Nanobody binder to a beta/gamma crystallin-related protein

Target, a beta/gamma crystallin-related protein from Prosthecobacter sp. (possibly one domain of it): MKLHHTLLLTLFGLLTLASCSGHLPNTSPAYYNPNCYANIYEDSDLHGEVVQIQGPASFSSLKHLKGRDWDSMISSIQTGPGCWLVLYKDKDFKDTSMVIGPNTTTAKLGEMDDEVESIKVFDRLP

Starting nanobody, numbered sequentially along the chain: QVQLQESGGGLVQPGGSLRLSCAASGTIFSLSAMGWYRQAPGKERELVASINSDGSTNYAESVEGRFTISRDNVKNTLYLQMNSLKPEDTAMYYCRDFNKFSWGQGTQVTVSS

Co-folded model of the target and the binder:
């Protein structure tokens, strides 16, 4: 018996699985809202490495975020149309906090620049 | 433990003004983003205004230009100045701390002739 399905499924399956690997947030609830996303940037003015986070979610630590350590590295942020962020200087949602509303480009984080260690992501008003 | 105490609500005529206060304790107030919420009978709580530790603010569209959020980091007090009040502003008003996400007991605002 010859297996004709292996070659075609492997390429599309891998790409689809990688796209849909469903990186669950490190907290509940585990559902997806396509309007609740934010792009976080390593450098100010939307420069440097970027990663997109999805909400609703809570990130009590940024040390293992999307395969990299983002602890104290965020310098700029863009929020999607359905996303509110609360940024914190310390892990576990402690210390100085800053709220960023939807559809907002925050090109400079000011006192929070390179200081963010935890984030809450809300798809409704916090 | 964070404790939040709202005051300053009452009965007022349309077009009138009130100033709400929220005294905070058990937190480092100057570090926390703070917000005012309201809940009308039969409605969900909604954010009315927020203010960050750096003083930057955000307002709901329904109150922008009429309400002003402010903070006094010496007195550990959050304020909401409400002008040009409308019957639709009738609600229980709550302050909230965005570090601990605590609620106060609320203060009632009633706008009625």
């Amino acid at each position: 018996m010859k297996l004709h399905h292996t070659l075609l499924l492997t390429l599309f399956g891998l790409l689809t699985l990688a796209s849909c690997s469903g990186h669950l947030p490190n907290t509940s609830p585990a559902y997806y809202n396509p309007n609740c996303y934010a792009n976080i940037y390593e450098d100010s003015d939307l420069h440097g490495e970027v990663v997109q986070i999805q909400g609703p979610a809570s990130f009590s630590s940024l040390k293992h975020l999307k395969g990299r350590d983002w602890d104290s590295m965020i310098s700029s942020i863009q929020t999607g149309p359905g996303c509110w962020l609360v940024l914190y200087k310390d892990k576990d949602f402690k210390d100085t906090s800053m709220v960023i509303g939807p559809n907002t480009t925050t090109a400079k984080l000011g006192e929070m620049d390179d200081e963010v260690e935890s984030i809450k992501v809300f798809d409704r008003l916090p | 433990q964070v404790q939040l105490q709202e005051s300053g609500g009452g009965l007022v005529q349309p077009g009138g003004s009130l100033r709400l206060s929220c005294a905070a304790s058990g937190t480092i107030f100057s570090l926390s983003a703070m917000g005012w919420y309201r809940q009308a009978p039969g409605k969900e709580r909604e954010l009315v205004a927020s203010i960050n530790s750096d003083g930057s603010t955000n307002y709901a569209e329904s109150v922008e230009g009429r309400f002003t959020i402010s903070r006094d980091n010496v007195k550990n007090t959050l304020y909401l100045q409400m002008n040009s009040l409308k019957p639709e502003d009738t609600a229980m008003y709550y302050c909230r701390d965005f570090n601990k996400f605590s609620w106060g007991q609320g203060t009632q605002v009633t706008v009625s002739s």

All structures and binding outcomes here are computed predictions, not measurements.

1. The first mutant is p.Phe98Ile + p.Phe101Ile, both in CDR3. Binder Phe98 packs against target Val99 and Pro126 and hydrogen-bonds through its backbone to Tyr88, while binder Phe101 rests on target Lys120. The mutant's complex is likely far looser than that of the starting design, which remains the current lead. No reliable pose emerges. Isoleucine may be a poor substitute for a flat ring at one or both sites.

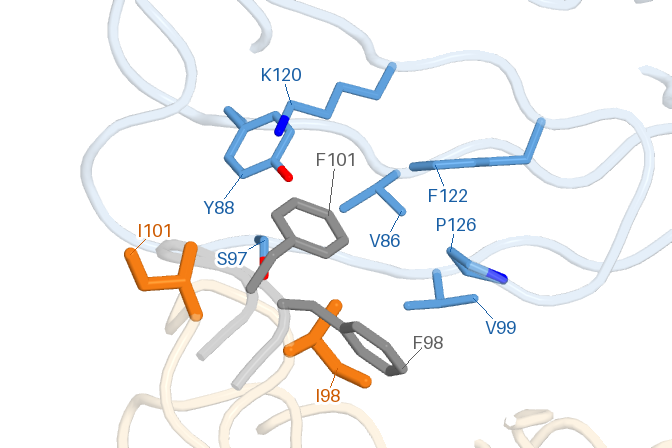
Close-up of p.Phe98Ile + p.Phe101Ile near target Tyr88, Val99, Lys120 and Pro126, with old side chains gray, new ones orange and target residues blue. Throughout, dashed lines are the polar contacts of just the one model drawn; some don't hold up in repeat predictions, and the text doesn't count them.

2. In p.Ser53Gly + p.Phe101Tyr, the binder gives up a CDR2 serine that hydrogen-bonds to target Glu111 and adds a hydroxyl to the ring lying on target Lys120. The pair is predicted to make it bind worse. The model cannot place this mutant with confidence, so a floppier CDR2 and a more polar ring are both possible causes.

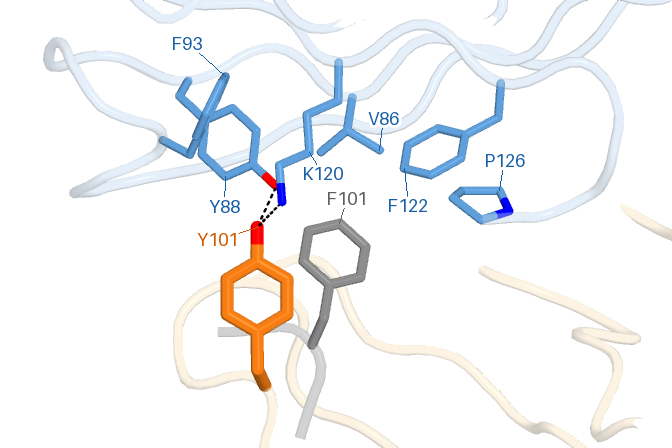
Close-up of p.Phe101Tyr with target Tyr88, Lys120 and Phe122.

3. The edits p.Leu31Thr + p.Phe101Gly replace a CDR1 leucine, which touches target Thr96 and pairs backbone to backbone with Ser97, and remove the ring on target Lys120. According to the model, they increase binding, and the mutant becomes the current lead. Thr31 keeps the backbone bond, and Gly101 has no lasting contact. Binder Ala33, Ser50 and Phe98 gain packing on target Met98, Val99 and Val86 respectively, while binder Tyr37 loses its bond to Pro126 and Leu47 leaves Leu125. The binder may be settling more closely against the target's strands.

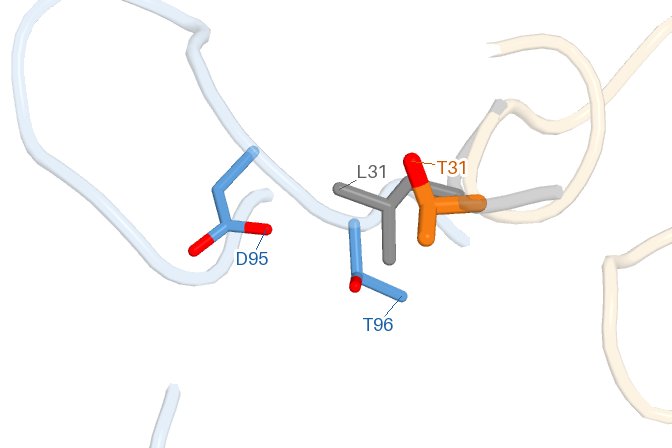
Close-up of p.Leu31Thr with target Asp95 and Thr96.

4. Next comes p.Thr31Ala + p.Ala33Pro. Both binder residues make backbone hydrogen bonds to target Ser97, and Ala33 also packs on Ser97 and Met98. This variant is expected to bind far less tightly than the current lead. It has no dependable pose. Proline lacks a backbone NH and could disrupt the pairing with the target strand, though the edit at 31 may contribute.

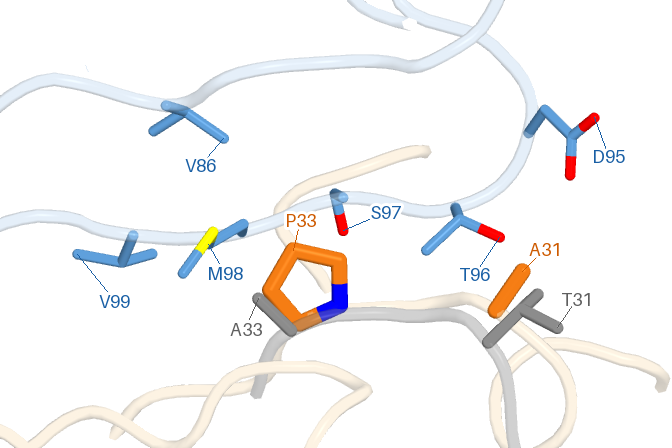
Close-up of p.Thr31Ala + p.Ala33Pro, overlaid on the earlier pose, by target Thr96, Ser97 and Met98.

5. With p.Asp54Glu + p.Arg96Ala, the binder changes an aspartate that grazes target Met98 and an arginine that packs on target Pro126, close to the like charge of Lys120. The pair is predicted to be strongly detrimental to binding. No clear docking results. Removing a charge repulsion ought to help, so the contacts offer little explanation, unless the long side chain at 96 supports CDR3.

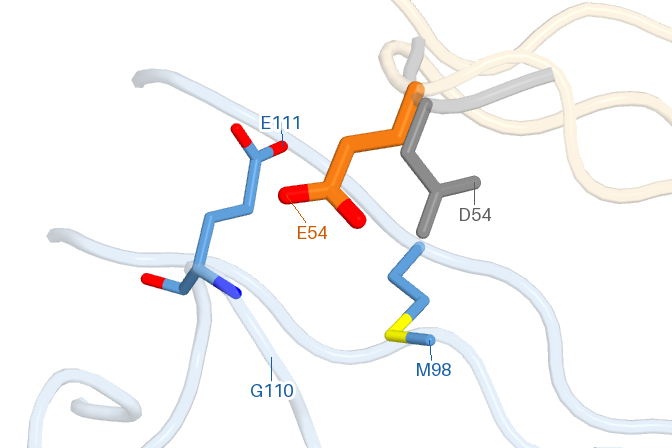
Close-up of p.Asp54Glu, overlaid on the earlier pose, by target Met98 and Glu111.

6. The mutant p.Asp54Pro + p.Phe98Tyr alters the same lightly engaged aspartate and the binder ring that packs on target Val86 and Val99. Its complex is likely much looser than the current lead's. The binding mode is uncertain. A hydroxyl may be unwelcome among the valines, or proline may distort the CDR2 turn.

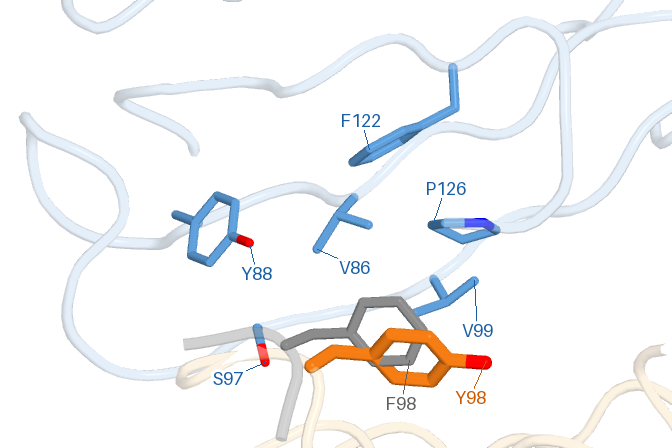
Close-up of p.Phe98Tyr with target Val86, Tyr88 and Val99.

7. In p.Ser53Asn + p.Phe98Ile, the binder's hydrogen-bond partner for target Glu111 grows, and its ring on target Val86 and Val99 becomes a branched chain. These edits make predicted binding much worse. The model finds no settled pose. Ile98 has now appeared in two poor mutants, suggesting that hydrophobicity alone is not enough there, although neither isolates it.

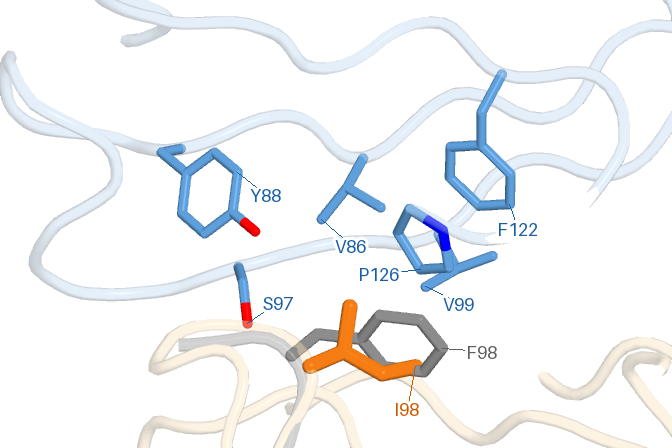
Close-up of p.Phe98Ile, overlaid on the earlier pose, by target Val86, Tyr88 and Val99.

8. The pair p.Ala33Ile + p.Ser53Leu puts larger hydrophobic groups where binder Ala33 meets target Ser97 and Met98 and where binder Ser53 bonds to target Glu111. In the model, it sharply decreases binding. No trustworthy complex forms. Position 33 lies backbone-close to the target strand and probably has little room for isoleucine, while leucine offers nothing to a carboxylate.

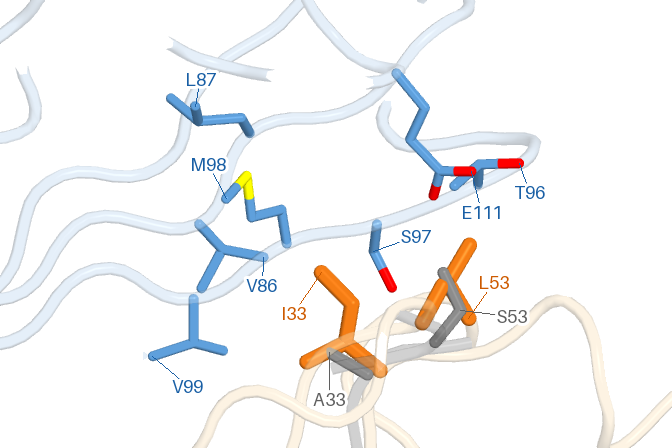
Close-up of p.Ala33Ile + p.Ser53Leu, overlaid on the earlier pose, by target Ser97, Met98 and Glu111.

9. Two rings enter with p.Ala33Phe + p.Asn52Phe. Binder Ala33 sits against target Ser97 and Met98, and binder Asn52 packs on Met98 and hydrogen-bonds to the target's Val99 backbone. This variant is predicted to bind far less tightly than the current lead. Its placement is unresolved. Phenylalanine cannot reproduce the amide's hydrogen bond, and either ring could crowd the strand.

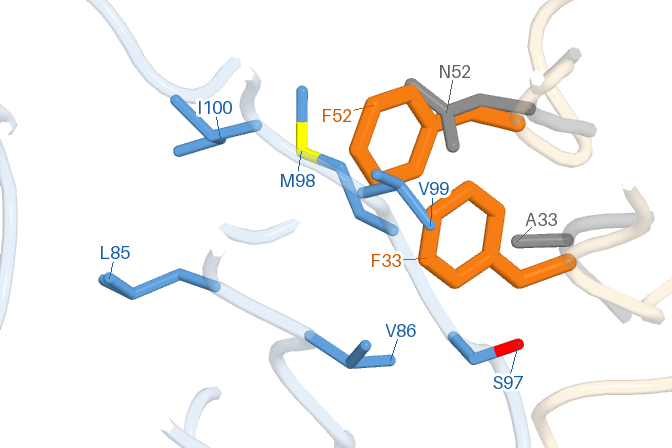
Close-up of p.Ala33Phe + p.Asn52Phe, overlaid on the earlier pose, by target Ser97, Met98 and Val99.

10. The edits p.Asn58Ala + p.Asn99Thr replace two binder asparagines. Asn58 packs on target Trp84 and Gly101 and bonds to the backbone of Val99 and Gly101, while Asn99 bonds to target Ser97 and the Asp95 backbone. The pair is predicted to be highly detrimental. Thr99 keeps both bonds, but Ala58 loses steady contact and the pose shifts, restoring binder Tyr37 to Pro126 and Leu47 to Leu125. Losing the anchor at 58 is the likelier cause.

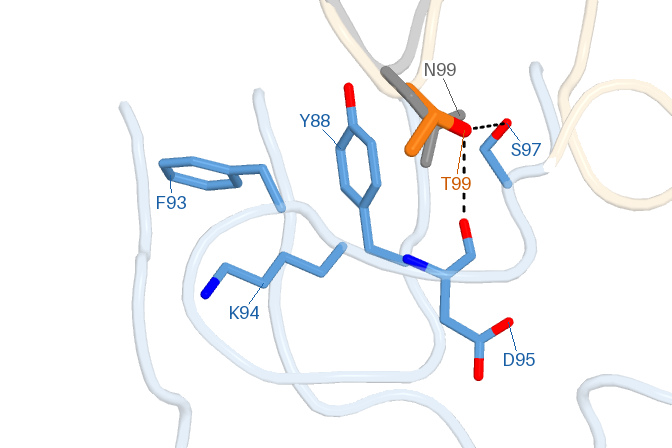
Close-up of p.Asn99Thr with target Tyr88, Asp95 and Ser97.

11. In p.Ser53Pro + p.Gly101Met, the binder exchanges the serine bonded to target Glu111 and a glycine with no steady partner. The resulting complex is likely tighter, and this mutant becomes the current lead. Pro53 only brushes target Thr96 and Ser97, and Met101 only brushes Lys120. The Glu111 bond is evidently dispensable. Such light contacts explain little, but both edits restrict the backbone and might help hold the loops in shape.

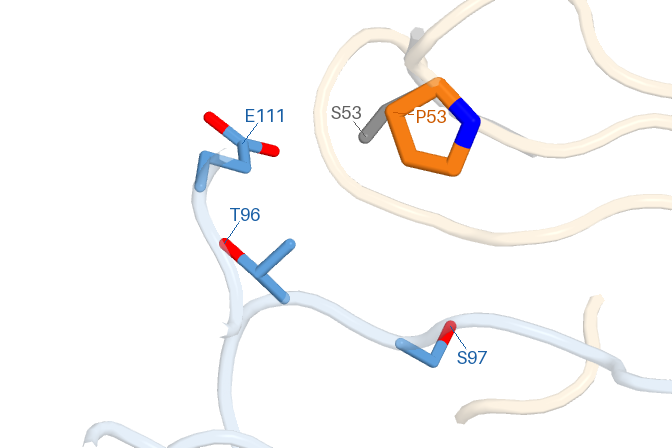
Close-up of p.Ser53Pro with target Thr96, Ser97 and Glu111.

12. The mutant p.Arg96Ala + p.Phe98His changes a binder arginine that now just reaches target Pro126, along with the ring on target Val86 and Val99. Together they are expected to make binding much worse. No convincing pose is found. Histidine is flat but smaller and more polar, probably a poor match for the valines. Ala96 has also appeared in a poor mutant before, so blame cannot be assigned.

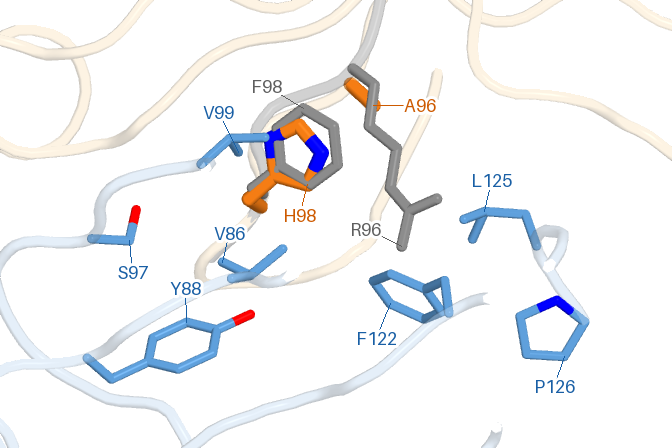
Close-up of p.Arg96Ala + p.Phe98His with target Val86, Val99 and Pro126.

13. With p.Ser32Pro + p.Asp54Gly, the binder changes a serine in slight contact with target Ser97 and an aspartate that now has no stable contact. According to the model, binding decreases. The new residues engage no more than the old ones, and binder Ala33, Tyr37 and Ser50 lose their packing on target Met98, Leu125 and Val99 respectively. Altered loop geometry may be unseating the neighbors.

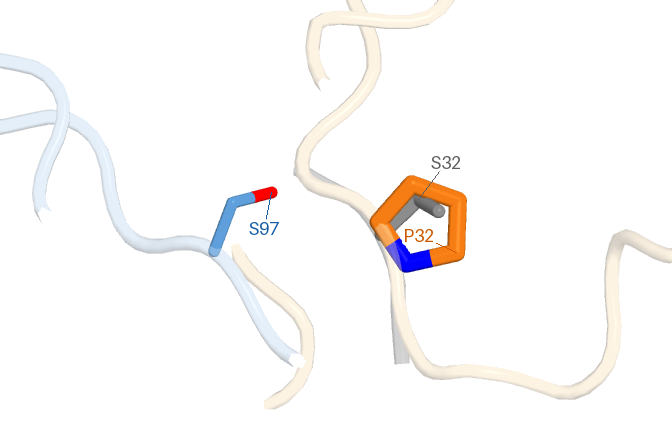
Close-up of p.Ser32Pro with target Ser97.

14. The pair p.Arg96Thr + p.Asn99Lys replaces the binder arginine grazing target Pro126 and the asparagine bonded to target Asp95 and Ser97. This variant is predicted to bind less tightly than the current lead. Thr96 makes no steady contact. Lys99 keeps the Asp95 backbone bond and packs on that residue, but drops the Ser97 bond. Binder Tyr37 leaves Pro126, while Ala33, Leu47 and Asn58 gain packing on target Val99, Phe122 and Gly101. A short polar side chain may bridge Asp95 and Ser97 better than lysine does.

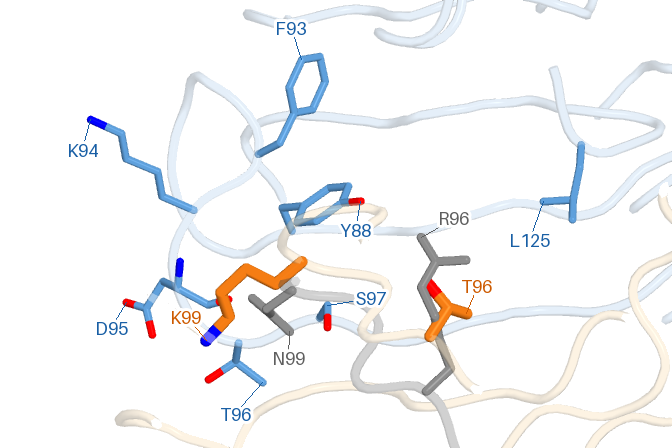
Close-up of p.Arg96Thr + p.Asn99Lys with target Asp95, Ser97 and Leu125.

15. Both edits in p.Asn52Trp + p.Pro53Val fall in CDR2, where Asn52 contacts target Met98 and the Val99 backbone and Pro53 skims target Thr96 and Ser97. They are predicted to be severely detrimental to binding. The model yields no firm arrangement. Tryptophan is probably too bulky for the asparagine's place, and valine gives up proline's rigidity.

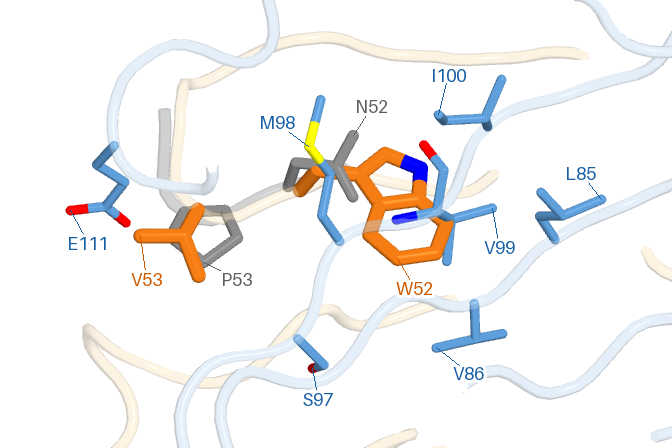
Close-up of p.Asn52Trp + p.Pro53Val, overlaid on the earlier pose, by target Ser97, Met98 and Val99.

16. In p.Ser32Asn + p.Arg96Met, the old binder residues only graze target Ser97 and Pro126 respectively. The complex is likely tighter, making this mutant the current lead. The new side chains touch just as lightly, but binder Phe98 gains target Leu125 and Met101 packs on Phe122, while Ser50 loses Val99. Methionine drops the charge yet, unlike alanine or threonine, stays long, which may help seat CDR3. Asn32 could share the credit.

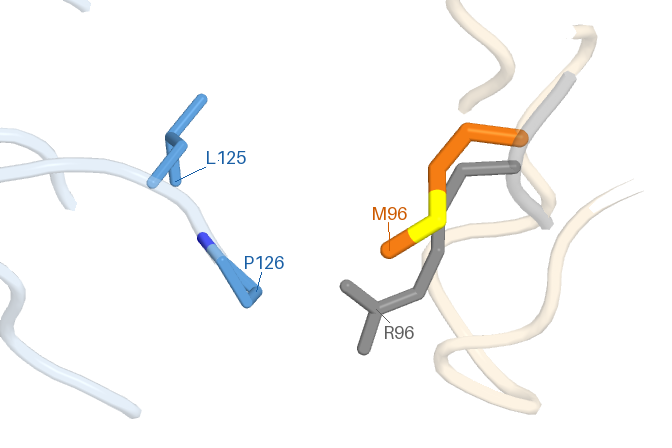
Close-up of p.Arg96Met with target Leu125 and Pro126.

17. The edits p.Phe98Val + p.Met101Leu change the binder ring now resting on target Val86, Val99 and Leu125 and the methionine on target Phe122. They make predicted binding far worse. No well-defined pose remains. Valine is probably too small to span that patch, in keeping with the other replacements at 98, though Leu101 may also fit badly.

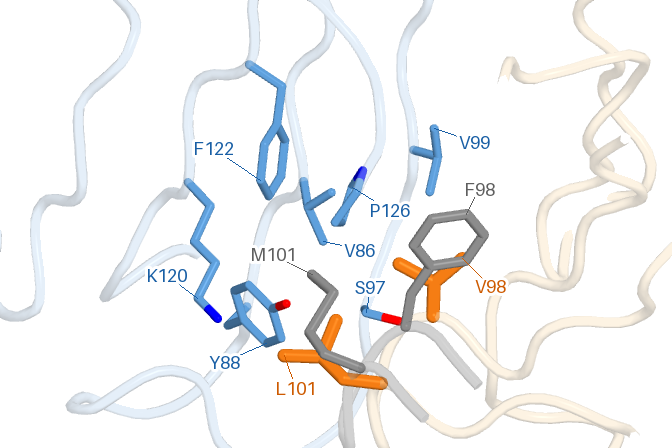
Close-up of p.Phe98Val + p.Met101Leu with target Val86, Val99 and Phe122.

18. The mutant p.Thr31Leu + p.Asn52Val restores the original residue at 31, where threonine packs on target Thr96 and pairs with Ser97. It also replaces the asparagine that packs on target Met98 and Val99 and bonds to the latter's backbone. In the model, binding drops steeply. The pose is indeterminate. Since Leu31 is compatible with docking in the starting design, suspicion falls mainly on the lost amide at 52.

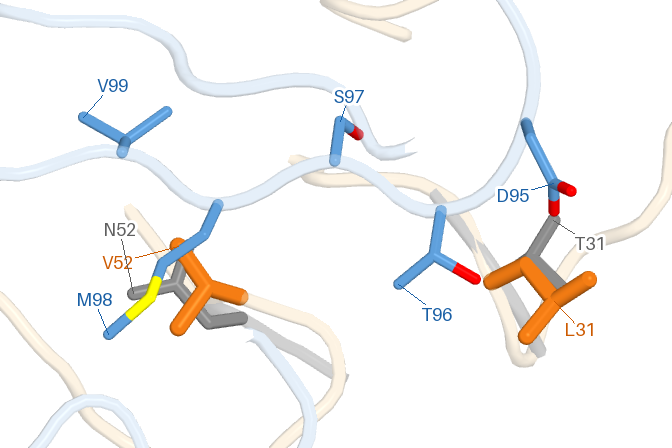
Close-up of p.Thr31Leu + p.Asn52Val, overlaid on the earlier pose, by target Thr96, Met98 and Val99.

19. In p.Ile28Thr + p.Ser50Leu, binder Ile28 has no steady partner and Ser50 only just reaches target Val99. This variant is predicted to bind more tightly and becomes the current lead. Thr28 stays unengaged, whereas Leu50 packs on target Trp84 and Val99. Binder Pro53 gains packing on Ser97, and Asn58 loses its bonds to the target's Val99 and Gly101 backbone. Leucine filling this hydrophobic space plausibly outweighs those losses.

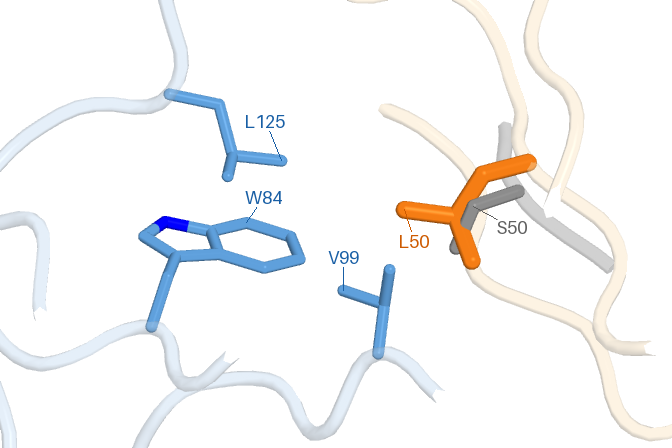
Close-up of p.Ser50Leu with target Trp84, Val99 and Leu125.

The best design overall is mutant 19, predicted to bind far better than the start and with a confidently modelled interface. It carries p.Ile28Thr + p.Leu31Thr + p.Ser32Asn + p.Ser50Leu + p.Ser53Pro + p.Arg96Met + p.Phe101Met.

Final sequence: QVQLQESGGGLVQPGGSLRLSCAASGTTFSTNAMGWYRQAPGKERELVALINPDGSTNYAESVEGRFTISRDNVKNTLYLQMNSLKPEDTAMYYCMDFNKMSWGQGTQVTVSS

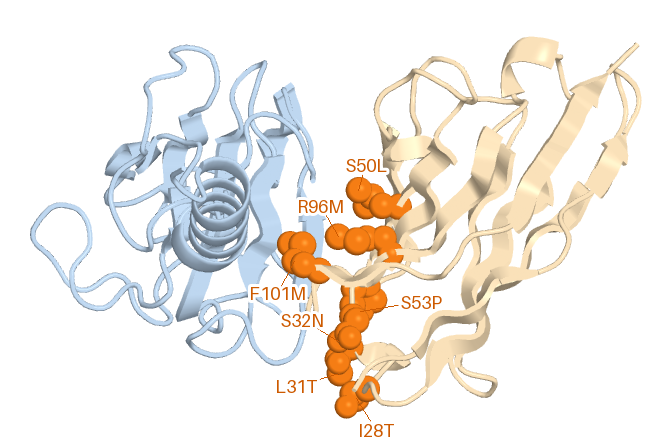
The whole final complex, with the target pale blue, the binder pale orange and side chains that differ from the start as orange spheres.

The predictions favor a binder that follows the target strand from Ser97 to Val99 and covers the hydrophobic surface beside it. Along the strand, they favor backbone bonds from binder positions 31 and 33, a small alanine at 33, asparagine at 52 for the Val99 backbone, and a short polar residue at 99 for Asp95 and Ser97.

For the hydrophobic surface, they favor binder Phe98 on target Val86, Val99 and Leu125, with Leu47, Leu50 and Asn58 around target Trp84, and Met101 on Phe122. Proline at 53 and a long, neutral residue at 96 also accompany gains. The binder's framework completes the modelled interface, with Glu44 forming a salt bridge to target Arg124, Arg45 bonding to it through the backbone, and Trp103 packing on Pro126.

The predictions disfavor replacing binder Phe98, putting bulk or proline at 33, placing hydrophobic residues at 52, and trimming 58 or 96 to alanine. Because every mutant pairs two edits, each of these preferences is an inference.